The target is a response regulator receiver domain-containing protein from Ohtaekwangia.

Target sequence: MVAHSHTVLLVDDEPVFNFITESLLKRVNLVKEVYSVFNGREAMKLLQESFQGLHNIPSHIFLDLNMPIMNGFSFLEEFSKLPRDQKEDIKIIVVSSSENPSDIAKVKSYGVEDYISKPLSPDTLKEILQ

Starting nanobody sequence: QVQLVESGGGLVQAGGSLRLSCAASGRTGSIYAMGWFRQAPGKERESVAAILLDFDFTHYADSVKGRFTISRDNSKNTVYLQMNSLKPEDTAVYYCAALVFDSDGQGGTYTYWGQGTQVTVSS

This is the structural model for those sequences.
Amino acid sequence: MVAHSHTVLLVDDEPVFNFITESLLKRVNLVKEVYSVFNGREAMKLLQESFQGLHNIPSHIFLDLNMPIMNGFSFLEEFSKLPRDQKEDIKIIVVSSSENPSDIAKVKSYGVEDYISKPLSPDTLKEILQ
Amino acid sequence: QVQLVESGGGLVQAGGSLRLSCAASGRTGSIYAMGWFRQAPGKERESVAAILLDFDFTHYADSVKGRFTISRDNSKNTVYLQMNSLKPEDTAVYYCAALVFDSDGQGGTYTYWGQGTQVTVSS
């Protein structure tokens, strides 16, 4: 049996949320490595560096929508431009406090299947990371 | 809607101990997590320890593991940071933080910060 081992990229401008979410991920024992960044620009930079071998390539990106500098929708737009062979094994999970149907519809228009309400629970993280 | 008051800072010799307290008031039932951050002169604010109130789960920065312990009282309105084996590198302003999810129709994630308490570790 192969143990689950994921590299996760957290993209959220709230440092307490990132610190707590790292704690949740380590509790469920499904995650090898967690990177945390505070906006879409930092996220895209880290992702590009991972394709160059400077970091492990994230298997999952937990993406907040409402961030300064480069918000979650702008990140999704830039992510959509990446070569298919670079992005096809990366799962994006939008994590948001918004229940606005238009935000949900816009996220889905980028092909993102998972839109999860904050706060996250260990059970939800296990389901996503299986 | 949440107010945080830190106490317990001060001057201590290297190798000594201090216990910080953070009392939360206001809409404390909406607090998901509480934690401690610190900022040394000329440095960025960094995470130290956190506790998830509903899951009784704790997490620590690598630099403090084995020396610092975060805990809470039975009421869950006060969290503590027990700091043992203190080093001059632990000198910083320590901030309590509370993470709240606003479940009103707008939704939102909010971090509330205390005003900070100075910890100074002399060699």
């Amino acid at each position: 049996m192969v143990a689950h081992s994921h590299t996760v990229l957290l993209v959220d401008d709230e440092p307490v949320f990132n610190f707590i979410t790292e704690s949740l991920l380590k509790r469920v024992n499904l995650v090898k490595e967690v990177y945390s960044v505070f906006n879409g620009r930092e996220a895209m930079k880290l992702l590009q560096e991972s394709f160059q071998g400077l970091h492990n390539i994230p298997s999952h990106i937990f993406l907040d929508l409402n961030m300064p500098i480069m918000n979650g929708f702008s990140f999704l737009e830039e992510f959509s431009k990446l070569p298919r062979d670079q992005k096809e094994d990366i799962k994006i999970i939008v994590v948001s406090s918004s229940e606005n149907p238009s935000d949900i519809a816009k996220v889905k228009s980028y092909g993102v299947e998972d839109y999860i309400s904050k706060p996250l629970s260990p059970d939800t993280l296990k389901e996503i990371l299986q | 809607q949440v107010q945080l008051v830190e106490s317990g800072g001060g001057l201590v010799q290297a190798g000594g101990s201090l216990r910080l307290s953070c009392a939360a008031s206001g809409r404390t039932g909406s607090i998901y997590a509480m934690g401690w951050f610190r900022q040394a002169p000329g440095k960025e604010r960094e995470s130290v320890a956190a506790i998830l109130l509903d899951f009784d789960f704790t997490h620590y920065a690598d630099s403090v593991k084995g020396r610092f312990t975060i805990s809470r009282d039975n009421s869950k309105n006060t969290v503590y940071l027990q700091m043992n084996s203190l080093k001059p590198e632990d000198t910083a302003v320590y901030y309590c933080a509370a993470l709240v999810f606003d479940s009103d129709g707008q939704g939102g994630t909010y971090t509330y910060w205390g005003q900070g308490t100075q910890v100074t570790v002399s060699s």

Every structure and every effect on binding described here is a computed prediction, not a measurement.

Round 1 makes the substitutions Y32→I and F101→D in the starting nanobody. Y32, in CDR1, rests against target P119 and hydrogen-bonds to the L120 backbone, while F101, in CDR3, lies against target F17, K118 and P119. Predicted binding is about the same, so the starting design remains the incumbent. I32 keeps only the P119 contact, and D101 trades the ring's packing for a hydrogen bond to target S97. Neither aromatic ring appears essential.

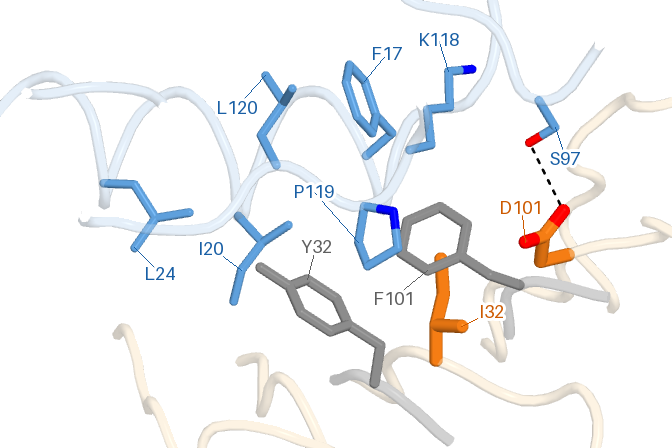
Y32→I and F101→D near target F17, S97, K118, P119 and L120, with old side chains gray, new ones orange and target residues blue. In every panel, a dashed line is a polar contact in that particular model; the text follows the consensus of the predictions, so the two can differ.

Round 2 tries Y32→V at the same site by target P119 and L120, along with F55→Q in CDR2, where the phenylalanine touches target P122. The pair is expected to make little difference and is not kept. V32 has no lasting contact and Q55 only grazes P122, suggesting that this edge of the interface contributes little.

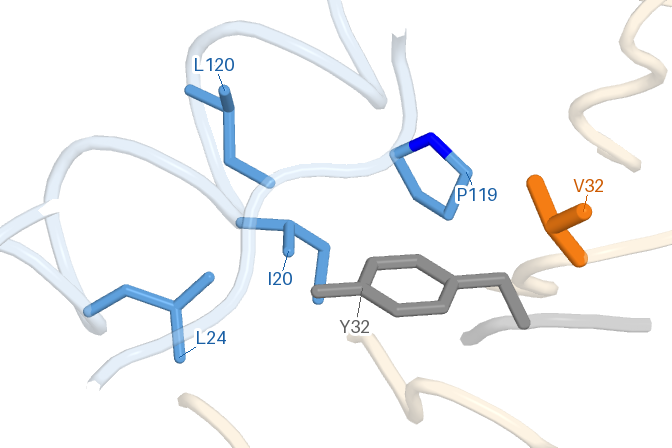
Y32→V beside target I20, L24, P119 and L120.

Round 3 changes CDR3 with S103→R, D104→G, G105→P and T109→S. Of the old residues, only T109 holds the target steadily, through hydrogen bonds to S97 and K118. The variant is predicted to bind more tightly and becomes the incumbent. R103 forms a salt bridge with target E99, S109 makes a backbone hydrogen bond to target S97, and G104 and P105 have no steady partner. The new charge pair is a plausible cause, though the glycine and proline may also reshape the loop.

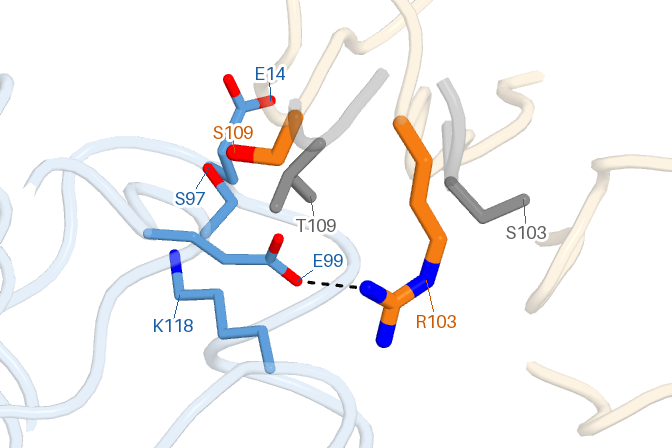
T109→S and S103→R with target E14, S97, E99 and K118.

Round 4 combines F101→L and G108→V in CDR3. F101 covers target F17, K118 and P119, and G108 just reaches target S97. No real change in binding is predicted, and the incumbent stays. L101 sits against S97 and K118, while V108 remains marginal, so a smaller nonpolar side chain seems adequate at binder position 101.

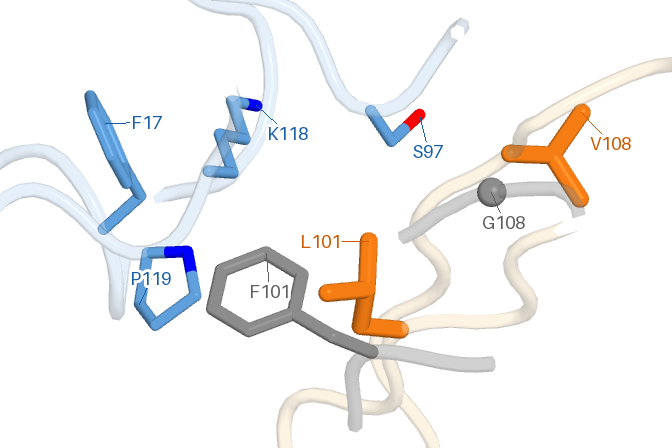
F101→L and G108→V near target F17, S97, K118 and P119.

Round 5 pairs G108→I with T111→L. G108 skims target S97, and T111, also in CDR3, hydrogen-bonds to target E14 through both backbone and side chain. The substitutions are expected to hurt greatly and are dropped. The variant has no reliable modelled placement, so its contacts are unknown. Leucine cannot offer a carboxylate the hydroxyl that threonine does, which may explain the loss, although I108 could contribute.

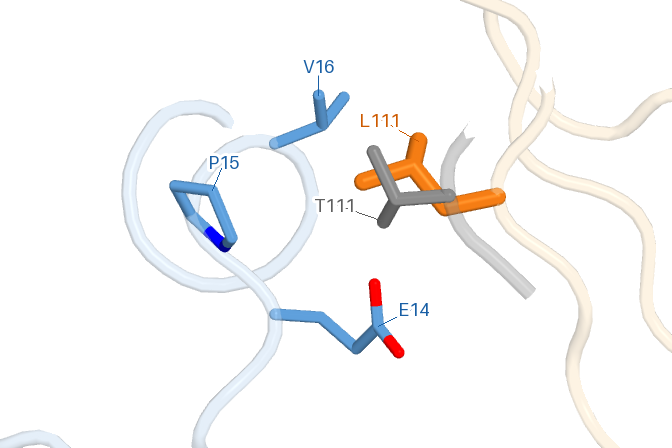
T111→L beside target E14, P15 and V16.

Round 6 introduces L52→I and F101→I. L52, in CDR2, leans on target I20, and F101 on target F17, K118 and P119. Together they are predicted to stabilize the complex, and both are carried forward. I52 retains I20, and I101 retains K118 and P119. Elsewhere, binder A50 gains contact with target I20, binder G104 pairs backbones with target S97, and binder S109 hydrogen-bonds to target K118. The β-branched side chains may help their neighbours settle, but neither can be credited alone.

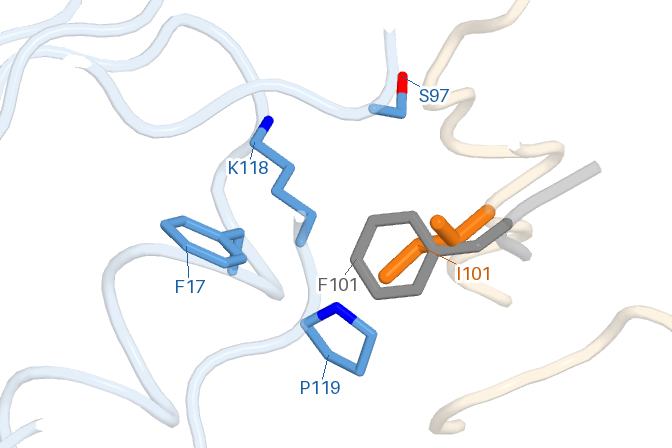
F101→I with target F17, S97, K118 and P119.

Round 7 tests A33→T and S109→G. A33, in CDR1, lightly brushes target V16 and I20, and S109 holds its hydrogen bond to target K118. This variant is predicted to bind much more weakly and is set aside. T33 presses against V16 and I20, binder A50 loses its I20 contact, and G109 only skims target E14 and S97. Crowding at the helix, the missing hydroxyl or a looser loop could each be responsible.

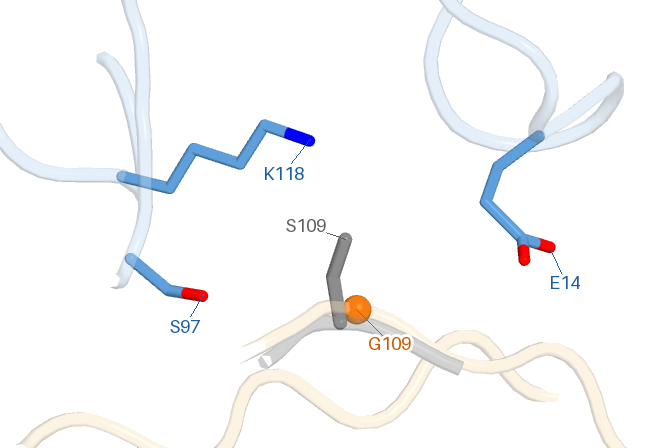
S109→G near target E14, S97 and K118.

Round 8 makes F57→Y, L99→F, P105→V and G107→R. F57, in CDR2, lies on target L24 and R27, and L99, in CDR3, on target E14, V16 and F17. P105 and G107 make glancing contact with the target's S97 to N100 stretch. The set is predicted to destabilize the complex severely, so the incumbent stands. The nanobody sits differently: Y57 grazes target F19, F99 meets target V16, F17 and I20, V105 has no steady partner, and R107 forms a salt bridge with target D123. That bridge apparently cannot make up for the lost arrangement, and no single substitution can be blamed.

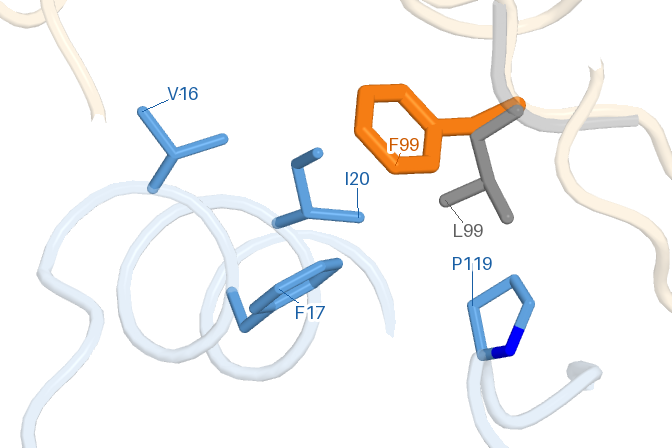
L99→F with target V16, F17, I20 and P119, the old binder laid onto the new pose.

Round 9 couples I52→V with L99→F. I52 touches target I20, and L99 nestles against target E14, V16 and F17. Far weaker binding is predicted, and the pair is discarded. No dependable bound arrangement emerges. Shrinking one side chain while enlarging another may spoil the fit along the helix, but there are no contacts to confirm this.

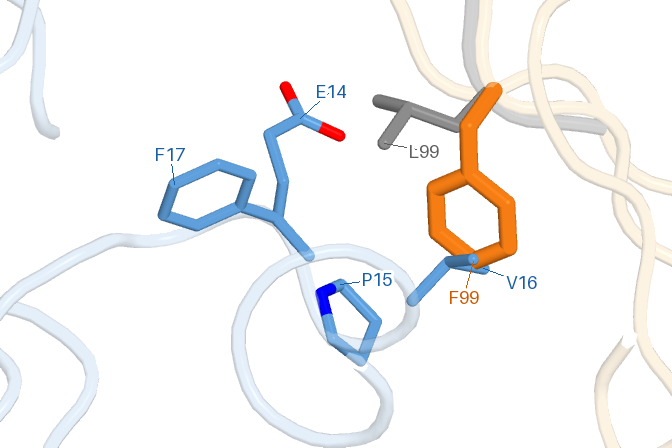
L99→F near target E14, P15, V16 and F17, the variant laid onto the earlier design's pose.

Round 10 brings in F57→E and Y110→E. F57 rests on target L24 and R27, while Y110, in CDR3, scarcely reaches target E14. The substitutions are expected to help, and the variant takes over as incumbent. E57 forms a salt bridge with R27, and E110 stays peripheral. Binder H59 gains packing against target I20 and L24 and a hydrogen bond to R27, although binder G104 loses its backbone bond to target S97. The gain probably comes from giving the target's arginine polar partners.

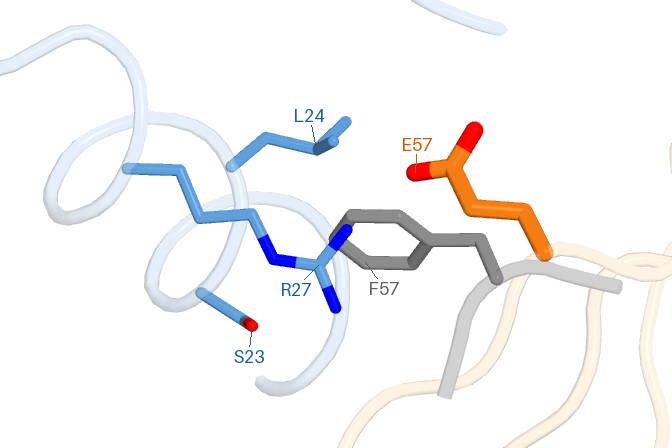
F57→E beside target S23, L24 and R27.

Round 11 tries P105→L and S109→N. P105 lies at the fringe of target S98, E99 and N100, and S109 hydrogen-bonds to target K118. Predicted stability is essentially unchanged, and neither is kept. L105 makes a backbone hydrogen bond to target N100, and N109 bonds to target S97. These look like exchanges among polar contacts of similar worth.

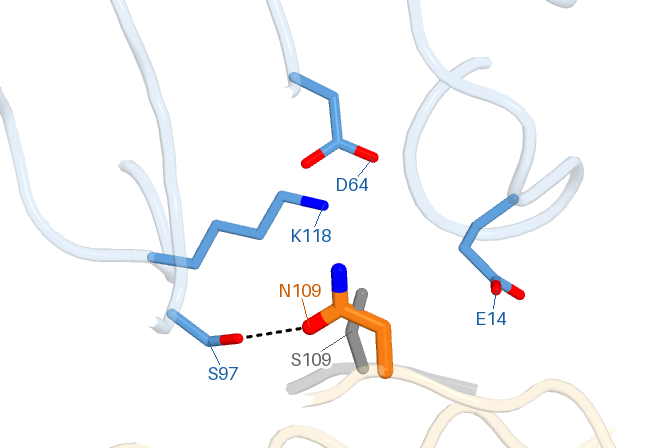
S109→N with target E14, D64, S97 and K118.

Round 12 applies A97→F, G104→H, G108→Y and T111→H, all in CDR3. A97 grazes target V16, the G104 and G108 backbones bond to target E99 and S97 respectively, and T111 bonds twice to target E14. The combination is expected to hurt badly and is rejected. F97 and H111 both lie against V16, while H104 and Y108 only brush S97. The hydrogen bonds of the replaced residues are gone, as is the one from binder H59 to target S23. Extra bulk seems a poor trade for this polar network.

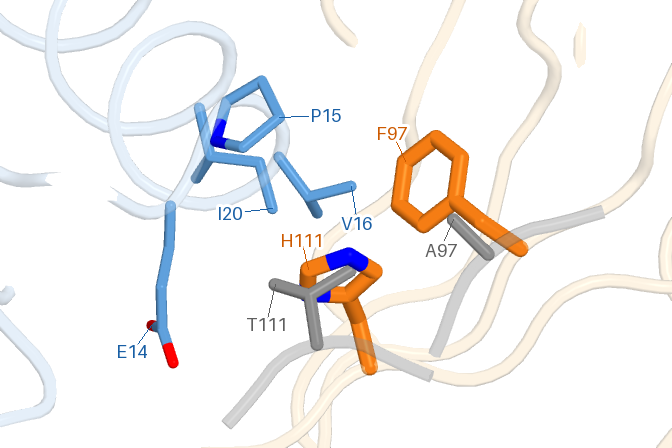
T111→H and A97→F near target E14, P15, V16 and I20.

Round 13 makes I101→P and G104→P. I101 sits on target K118 and P119, and G104 makes two backbone hydrogen bonds with target E99. The prolines are predicted to destabilize the complex and are not retained. P101 swaps its packing for a backbone bond to target S97, P104 has no lasting contact, and binder G108 loses its bond to S97. Proline lacks an amide hydrogen and restricts the backbone, which probably suits these positions poorly.

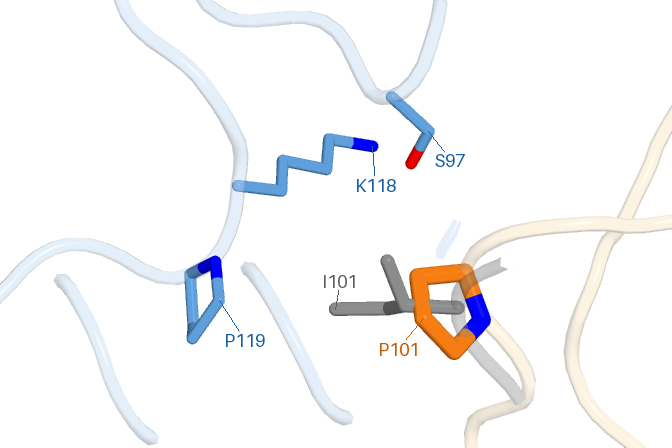
I101→P beside target S97, K118 and P119.

Round 14 combines G104→R and T111→Y, replacing residues that hydrogen-bond to target E99 and E14 respectively. The variant is predicted to bind more weakly, leaving the incumbent in place. R104 finds no steady partner, and Y111 lies across target D13, E14 and P15 without the threonine's bonds. Binder S109 picks up a bond to E14, but that is apparently too little compensation.

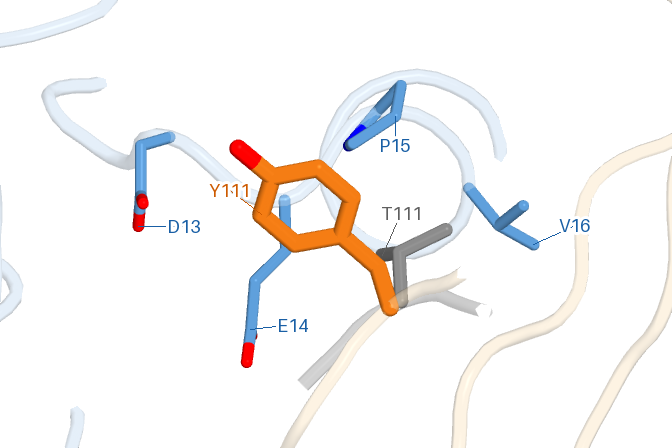
T111→Y with target D13, E14, P15 and V16.

Round 15 tests A33→L, H59→K, I101→S and T111→E. A33 skims target V16 and I20. H59, in CDR2, contacts target F19, I20, S23 and L24 and hydrogen-bonds to S23 and R27. I101 touches target K118 and P119, and T111 bonds to target E14. Strong destabilization is predicted, and the set is dropped. The nanobody cannot be placed with confidence. Losing the histidine's many contacts and putting a negative charge beside E14 are both plausible causes, inseparable from the other changes.

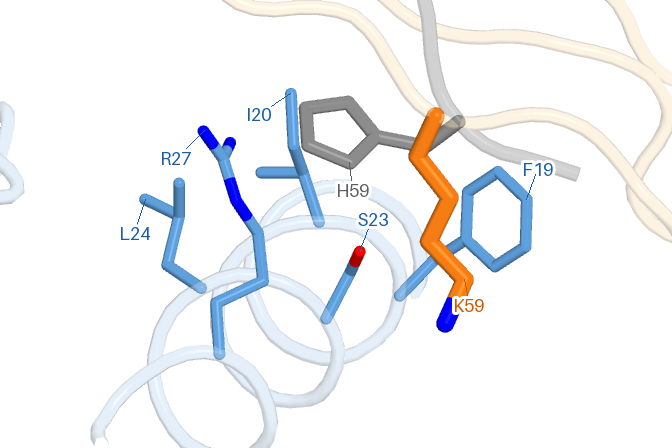
H59→K near target F19, I20, S23, L24 and R27.

Round 16 pairs L99→F with P105→N. L99 contacts target E14, V16 and F17, and P105 lightly touches target S98, E99 and N100. The pair is expected neither to help nor to hurt, so the incumbent remains. F99 keeps all three of the leucine's partners, and N105 settles against N100. Phenylalanine can evidently fit here, which suggests that the losses in rounds 8 and 9 depend on the accompanying substitutions or the earlier background.

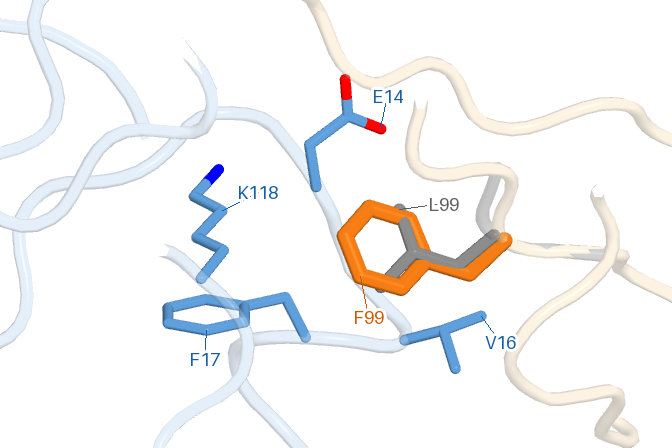
L99→F beside target E14, V16, F17 and K118.

Round 17 makes G108→K alone, at a glycine whose backbone hydrogen-bonds to target S97. The variant is predicted to bind more tightly and becomes the incumbent. K108 only grazes S97, while binder G104 regains its backbone pairing with S97 and gives up one bond to target E99. The benefit belongs to this substitution, but the contacts do not clearly explain it. A shift in loop shape or longer-range attraction to acidic target residues is possible.

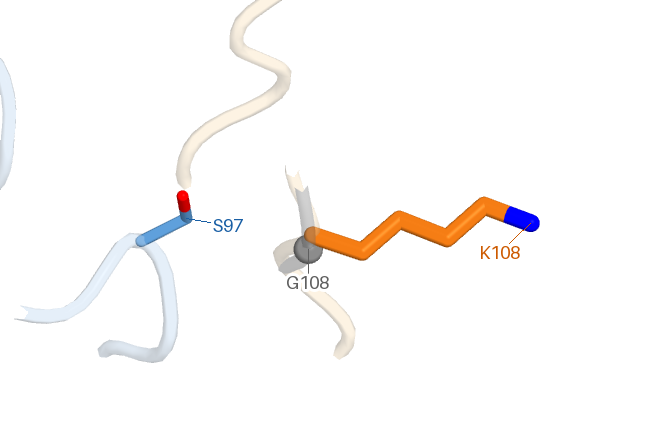
G108→K next to target S97.

Round 18 tries L99→R and S109→L. L99 lies against target E14, V16 and F17, and S109 hydrogen-bonds to target K118. The substitutions are expected to hurt severely and are not adopted. No trustworthy placement is found. A likely reading is that a charge is costly against V16 and F17, that leucine cannot replace the serine's hydrogen bond, or both.

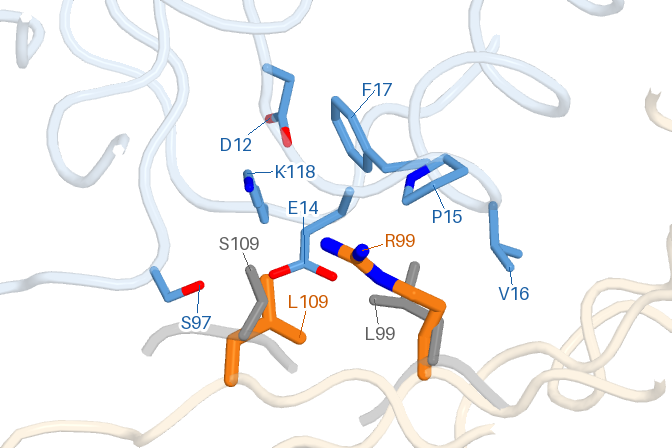
L99→R and S109→L near target E14, V16, F17, S97 and K118, the variant laid onto the earlier design's pose.

The best design overall is the incumbent from round 17, which is predicted to bind far more tightly than the starting nanobody and has a confidently modelled interface. It carries L52→I, F57→E, F101→I, S103→R, D104→G, G105→P, G108→K, T109→S and Y110→E.

Final sequence: QVQLVESGGGLVQAGGSLRLSCAASGRTGSIYAMGWFRQAPGKERESVAAIILDFDETHYADSVKGRFTISRDNSKNTVYLQMNSLKPEDTAVYYCAALVIDRGPQGKSETYWGQGTQVTVSS

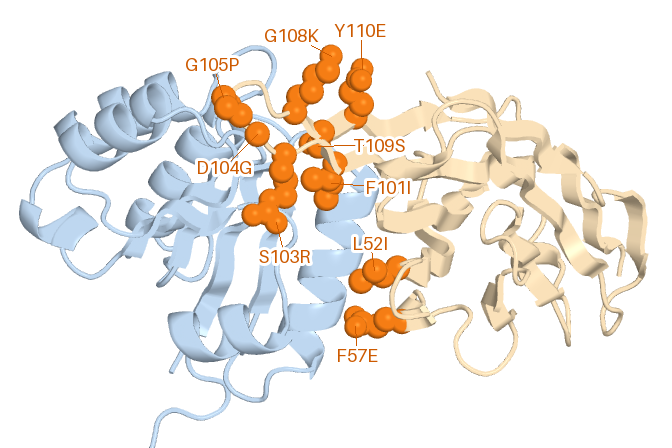
The whole final complex, with the target pale blue, the binder pale orange and side chains that differ from the start as orange spheres.

Against this target, the predictions favor a nonpolar centre bordered by matched polar contacts. The target's helical surface at P15, V16, F17, F19 and I20 is covered by binder A50, I52 and L99 and framework residues F37, S47 and W113. Binder position 99 suits leucine and can accept phenylalanine, while isoleucine at 101 suits target K118 and P119. At the borders, the favored design pairs binder E57 with target R27 and binder R103 with target E99, and binder H59 both packs against the helix and hydrogen-bonds to it. In CDR3, the predictions favor threonine at 111 for target E14, a small polar residue at 109, glycine at 104 for backbone pairing, and lysine at 108. Binder positions 32, 55 and 105 appear more tolerant.

The predictions argue against bulky replacements for binder T111 or G104, loss of the polar group at 109, a charge at 99, enlargement of A33 and replacement of H59, although each warning rests on substitutions made in combination. Added packing is not expected to pay when it costs the hydrogen bonds that position CDR3.